Biochemist: The target is a DUF6314 domain-containing protein from Paracoccaceae, possibly just one domain of it: MTPEHIADFAGRWQLSRRIDDAQAGQVLTFDGLCEIAQTKDGGDWLYREEGHMTLPDGGRMAGTRQYLWRQVGQTIAVFFEDGRFFHDFALEPSVSADHWCDPDQYAVSYDFEDWPNWSATWTVKGPRKDYVMATKFAKFLEK

The starting binder is a 113-residue nanobody: DVQLVESGGGLVQPGGSLRLSCAASESLLSLGNLAWYRQGPGEQRELVAVIDSDGMENYADSVKGRFTISRDNAKNMVYLLMSNLRPEDTAVYYCNRLGRGPWGQGTQVTVSS

Predicted structure:
Amino acid sequence: MTPEHIADFAGRWQLSRRIDDAQAGQVLTFDGLCEIAQTKDGGDWLYREEGHMTLPDGGRMAGTRQYLWRQVGQTIAVFFEDGRFFHDFALEPSVSADHWCDPDQYAVSYDFEDWPNWSATWTVKGPRKDYVMATKFAKFLEK
Amino acid sequence: DVQLVESGGGLVQPGGSLRLSCAASESLLSLGNLAWYRQGPGEQRELVAVIDSDGMENYADSVKGRFTISRDNAKNMVYLLMSNLRPEDTAVYYCNRLGRGPWGQGTQVTVSS
Repeated sequence: MTPEHIADFAGRWQLSRRIDDAQAGQVLTFDGLCEIAQTKDGGDWLYREEGHMTLPDGGRMAGTRQYLWRQVGQTIAVFFEDGRFFHDFALEPSVSADHWCDPDQYAVSYDFEDWPNWSATWTVKGPRKDYVMATKFAKFLEK
Repeated sequence: DVQLVESGGGLVQPGGSLRLSCAASESLLSLGNLAWYRQGPGEQRELVAVIDSDGMENYADSVKGRFTISRDNAKNMVYLLMSNLRPEDTAVYYCNRLGRGPWGQGTQVTVSS
């Protein structure tokens, strides 16, 4: 089974992220929670991350991230907090897309085949960037 | 070489606010992670805040809730808005690509009554 509607993402998710930065020769990780909830007005959905980044030397930093999500037909459109379009993805068991953002090439893949566990992987290459960012989501269990 | 030039430091009273600026010689969108560090007298340089190219903000626990990192991509500027300043925030502040490349001269922030 796989998600068929934006509401299937509702709730809290345990988030685990690894960033392999080949240009810096470093690995960063991030662990925390993600909450996806429809705004009070019944419009867009708020995607919010909160947690800690772990640096290569073991140092930790508190971090947050926020997007707006909107279902358009069989796709989820993702917007930055200020309303600029970021990307979209189809609600299929596995989906990939390329995005050119001069001078960088972005590629994303989403994997919903083990739903409700799901993942997103970004591969980014450019003159000053060369990293892979993999994020895994698991349904948050209150216990 | 990417050049990052810090400015906006100064003398401020405890509880005061100050905004630091970092001018980049290349587009911020192309640079990846940008960070503010600080170094107090006789101390090692420590990471204060990080902003990634997608706008994710990360803060050291000692400054979370008081400092805000931001960027203006059109102006190629990174900012550090510091609020509710304390004497222990006294340091030279540096803008850097998360420890990569040369360090600038920094900008001095002094919090004193």

Where does it sit?

Structural biologist: Against the target's beta strands and nearby loops, on a surface that mixes hydrophobic and charged residues. Structures and binding outcomes alike are computed from modelled interfaces, not measured. Numbering runs sequentially along each chain and follows no antibody scheme.

Biochemist: Binder R100, in CDR3, rests against target A24. Can you tell me whether R100K damages the interface?

Structural biologist: No, predicted binding holds, and the parent stays. Lysine keeps the contact and forms a salt bridge with target D21, which apparently adds little.

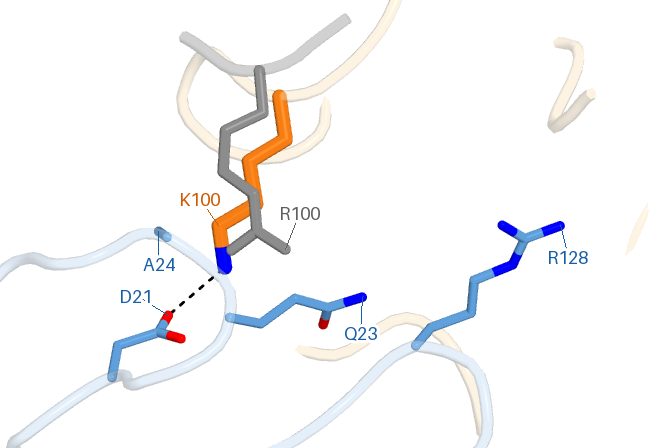
Binder R100K, with the old side chain gray, the new one orange, and target D21, Q23, A24 and R128 blue. These views use one predicted model apiece and draw its polar contacts as dashes; some don't hold up in repeat predictions, and the text doesn't count them.

Biochemist: In CDR1, binder S30 contacts target P103, while binder L31 grazes target R128 and K129. Does S30T+L31R impair binding?

Structural biologist: Yes, predicted binding is severely impaired, and no reliable pose emerges. An arginine beside two positive target residues may be repelled, though neither mutation is isolated.

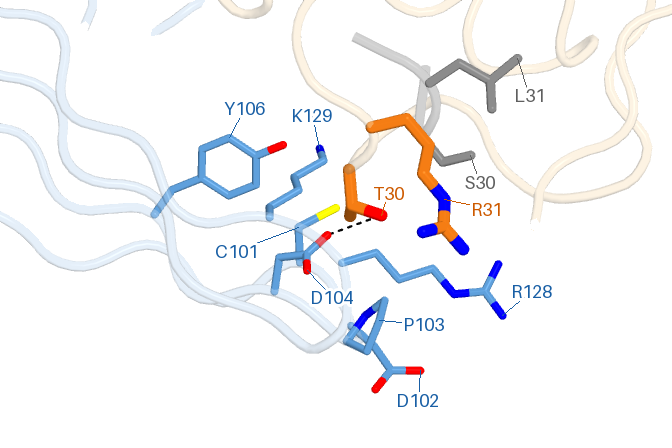
Binder S30T+L31R with target P103, R128 and K129.

Biochemist: Judge L31F+R100Y, which replaces that same leucine and the arginine lying against target A24. Does binding drop?

Structural biologist: Yes, it is predicted to drop. The binder's placement becomes uncertain, so contacts cannot show which aromatic ring is unwelcome.

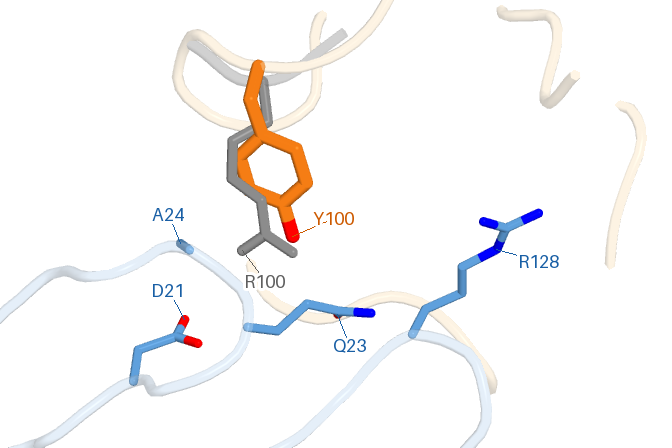
Binder R100Y with target D21, Q23, A24 and R128.

Biochemist: In CDR2, binder V50 touches target M61, and binder E57 shares a backbone hydrogen bond with target T64. How is binding affected by V50D+E57F?

Structural biologist: Very negatively, in the prediction, with no dependable pose. Pressing a carboxylate against methionine is plausibly costly, but the phenylalanine may also contribute.

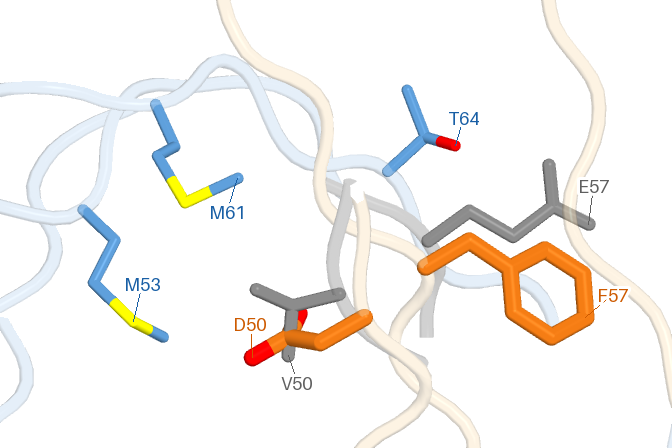
Binder V50D+E57F with target M53, M61 and T64.

Biochemist: Binder M56, also in CDR2, lies against target F30, G63, T64 and R65. What is M56F likely to do?

Structural biologist: Diminish predicted binding greatly. The complex has no convincing arrangement. Perhaps CDR2, as it stands in this parent, cannot accommodate a rigid ring in place of flexible methionine.

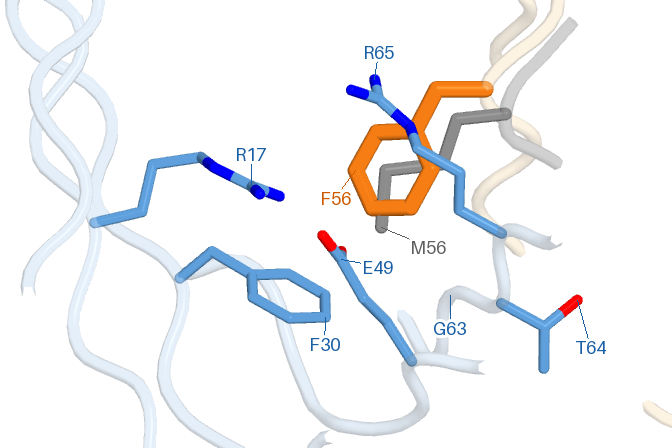
Binder M56F with target F30, G63, T64 and R65.

Biochemist: Binder N58 in CDR2 contacts target M53, M61 and G63, and binder R100 still meets target A24. Would N58K+R100Q damage the interface?

Structural biologist: Yes, modelled binding suffers. Both retain their neighbours, and glutamine also reaches target Q23. However, lysine brings positive charge near target R65, which may explain the loss.

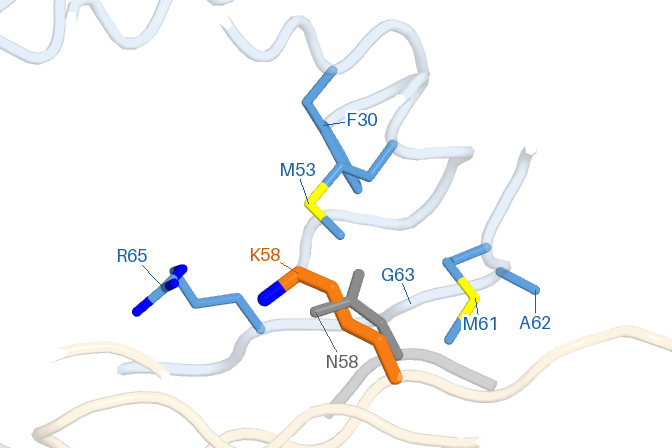
Binder N58K with target M53, M61, G63 and R65.

Biochemist: Binder D52 in CDR2 forms a salt bridge with target R65, while binder G99 in CDR3 has no steady partner. Does D52F+G99N impair binding?

Structural biologist: No, it greatly improves predicted binding, and this variant becomes the parent. Phenylalanine packs against target L28 and M53, and asparagine hydrogen-bonds to target Q26. Binder D54 takes over the salt bridge and gains a backbone hydrogen bond with target Y67. The binder seemingly adds hydrophobic packing without giving up the charge pair, although neither mutation can be credited alone.

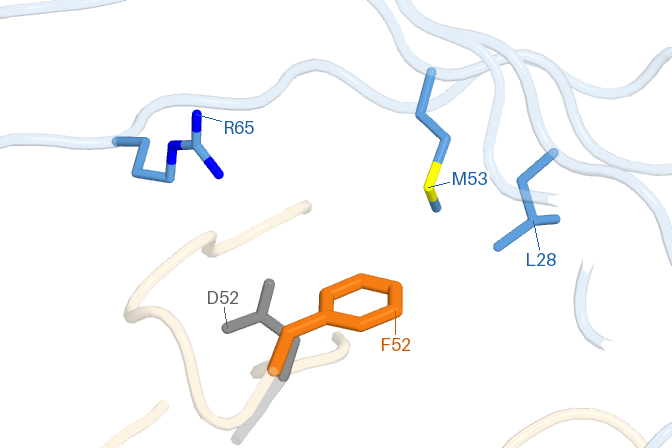
Binder D52F with target L28, M53 and R65.

Biochemist: In this parent, binder L98 in CDR3 leans on target L28. Judge L98T: does binding drop?

Structural biologist: Yes, computed binding drops. Threonine loses that contact and only brushes target Q26. It is probably too short and polar to replace the packing between two leucines.

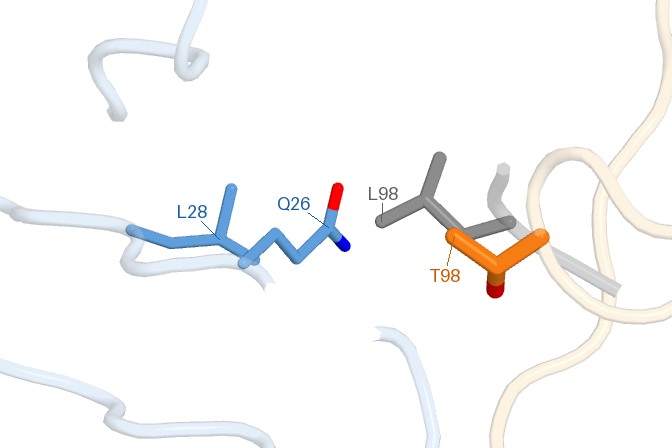
Binder L98T with target Q26 and L28.

Biochemist: Binder E57 still pairs its backbone with target T64. How is binding affected by E57T?

Structural biologist: Negatively, according to the prediction. The backbone hydrogen bond survives, so the contacts do not explain the loss.

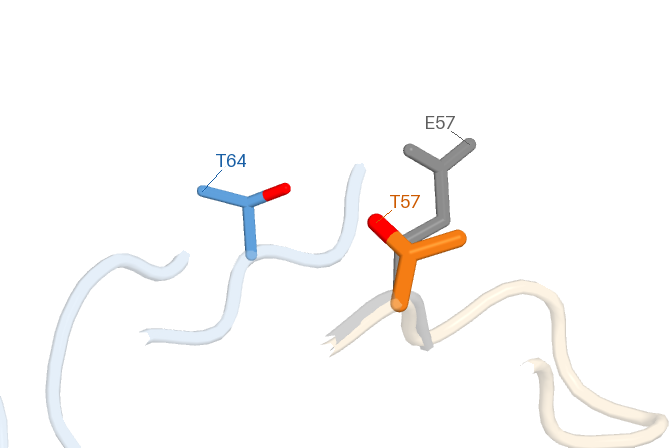
Binder E57T with target T64.

Biochemist: Binder M56 now rests only against target R65. What is M56F likely to do in this parent?

Structural biologist: Likely nothing: predicted binding is about level, so the parent stays. The ring reaches target I19, F30, M53, G63, T64 and R65 without a clear benefit. Still, a formerly damaging mutation is now tolerated, perhaps because D52F+G99N changes how CDR2 sits.

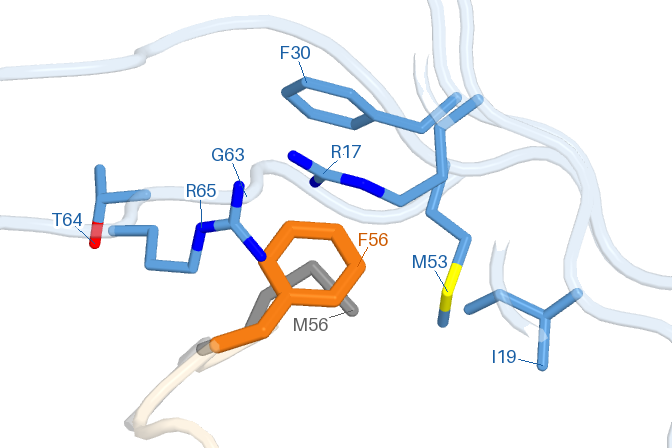
Binder M56F with target I19, F30, M53 and R65.

Biochemist: Binder S30 touches target P103, binder D54 and M56 engage target R65, and binder N58 meets target M53 and M61. Can you tell me whether S30T+D54N+M56L+N58A damages the interface?

Structural biologist: Yes, binding is expected to suffer. Threonine keeps target P103, leucine extends to target F30, G63 and T64, and alanine makes only glancing contacts. Asparagine retains the backbone hydrogen bond with target Y67 but loses the salt bridge. That lost charge is a reasonable suspect, though the mutations are not separated.

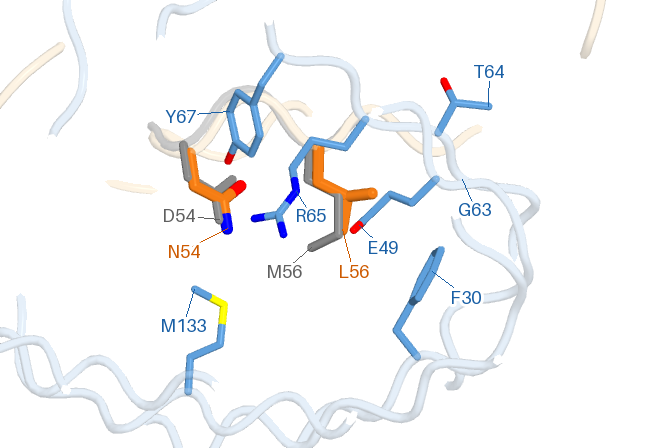
Binder D54N+M56L with target F30, R65 and Y67.

Biochemist: Binder L31 now lies against target R128, and binder S53 in CDR2 skims target F80, Y106 and K129. Does L31I+S53T impair binding?

Structural biologist: Yes, predicted binding is impaired. Isoleucine hardly reaches target R128, and threonine only grazes target Y106, K129 and Y131. Branching close to the backbone may fit poorly at either position.

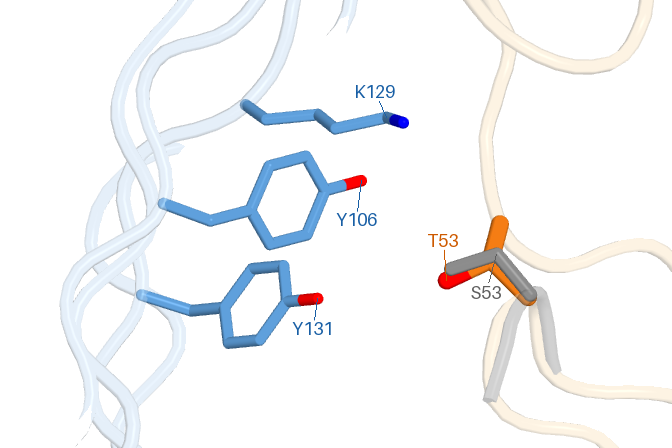
Binder S53T with target Y106, K129 and Y131.

Biochemist: Judge S53D+M56F+E57V+N58A. It replaces that lightly engaged serine, the methionine on target R65, the glutamate paired with target T64, and the asparagine on target M53 and M61. Does binding drop?

Structural biologist: No, predicted binding climbs, and this becomes the parent. Aspartate forms a salt bridge with target K129 and a hydrogen bond to target Y106. Phenylalanine covers target F30, M53 and G63 through R65, valine keeps the backbone bond, and alanine touches lightly. Binder F52 shifts from target L28 and M53 to target I19. The new charge pair is an attractive explanation, since M56F alone changes little, but no variant isolates it.

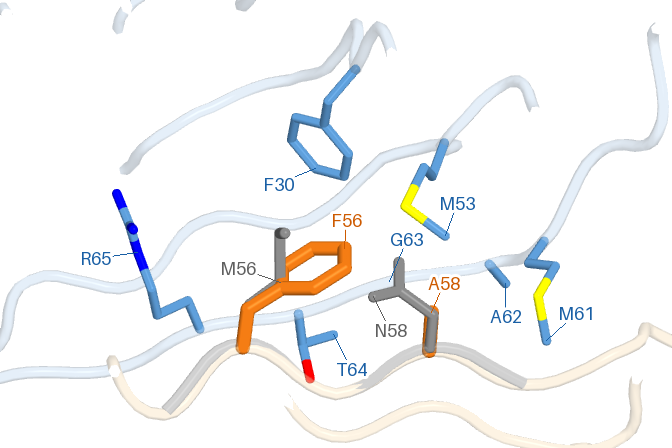
Binder M56F+N58A with target F30, M53, M61 and R65.

Biochemist: Binder G32 in CDR1 scarcely reaches target K129. How is binding affected by G32F?

Structural biologist: Positively, in the prediction, and the mutation is carried forward. The ring settles against target I19, D21, Y131 and M133, probably filling largely hydrophobic space that glycine leaves empty. Binder R97 also no longer sits close to the like-charged target R128, and binder N99 moves its hydrogen bond to the backbone of target A24.

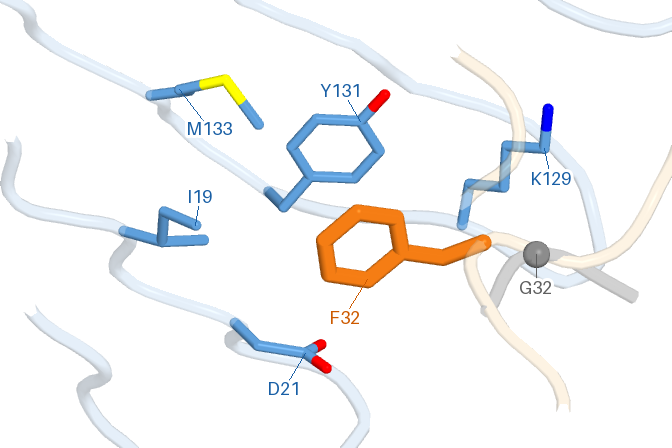
Binder G32F with target I19, D21, Y131 and M133.

Biochemist: Binder F52 contacts target I19, while binder D53 bonds with target Y106, Y131 and K129. What is F52Y+D53E likely to do?

Structural biologist: Diminish predicted binding sharply. Tyrosine moves onto target Y131 and M133. Glutamate keeps target Y106 and K129, but loses the Y131 hydrogen bond and approaches negatively charged target D104. Binder E26 also loses its salt bridge with target R128, and binder L29 its backbone bond to target K129. These slightly larger side chains may displace CDR1, though their effects cannot be separated.

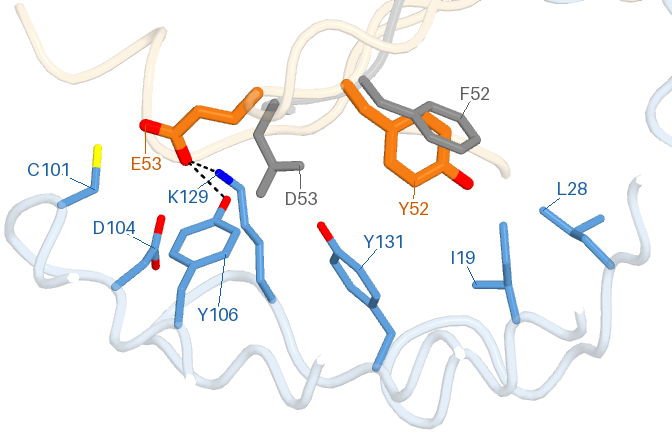
Binder F52Y+D53E with target I19, D104, Y106, K129 and Y131.

Biochemist: Binder R100 now hydrogen-bonds to target Q23 and lies against both it and target A24. Would R100L damage the interface?

Structural biologist: No, modelled binding holds, and the parent is unchanged. Leucine keeps only target A24, suggesting that the hydrogen bond is dispensable.

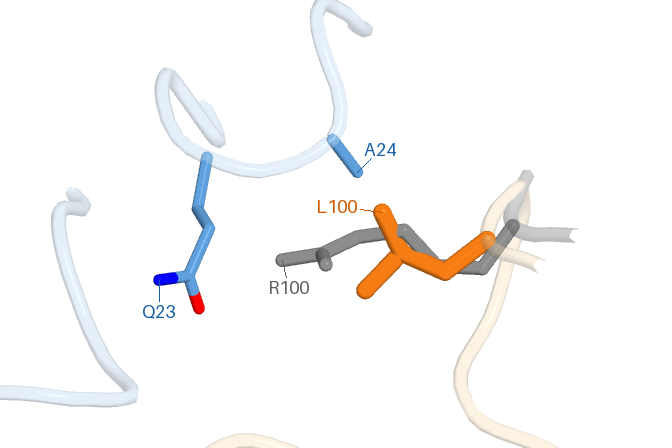
Binder R100L with target Q23 and A24.

Biochemist: Which design comes out best overall?

Structural biologist: The one carrying G32F+D52F+S53D+M56F+E57V+N58A+G99N. Its interface is confidently modelled, and its predicted binding is far better than the starting design's. Its sequence is: DVQLVESGGGLVQPGGSLRLSCAASESLLSLFNLAWYRQGPGEQRELVAVIFDDGFVAYADSVKGRFTISRDNAKNMVYLLMSNLRPEDTAVYYCNRLNRGPWGQGTQVTVSS

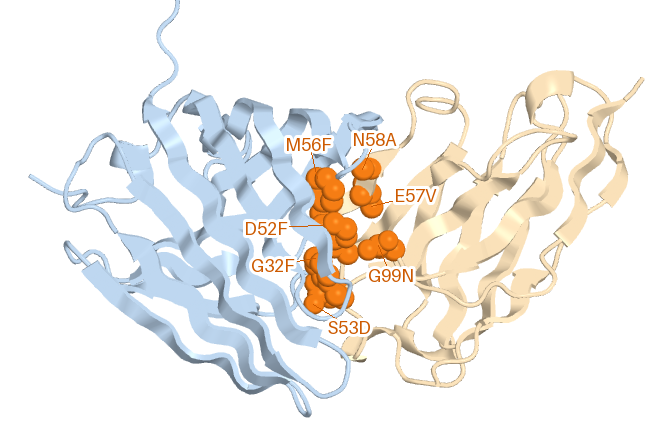
The final complex, with the target pale blue, the binder pale orange, and side chains that differ from the start as orange spheres.

Biochemist: So what does this target want from a binder?

Structural biologist: The predictions favor hydrophobic packing across its strands, flanked by well-placed acids. Binder F32, the clearest single gain, joins binder F52 around target I19, and leucine is preferred to threonine at binder position 98. Binder F56 covers target F30 and M53, although tolerance for that ring depends on the surrounding sequence. Binder D53, D54 and E26 pair with target K129, R65 and R128, respectively, while the backbones of binder V57 and Y59 bond to target T64 and A62. Binder position 100 accepts lysine or leucine.

The predictions disfavor variants that add positive charge near target R65 or R128, put an acid near target M61 or D104, neutralize binder D54, replace binder L31, or enlarge binder F52 and D53. Those warnings come from combined mutations, so each remains an inference.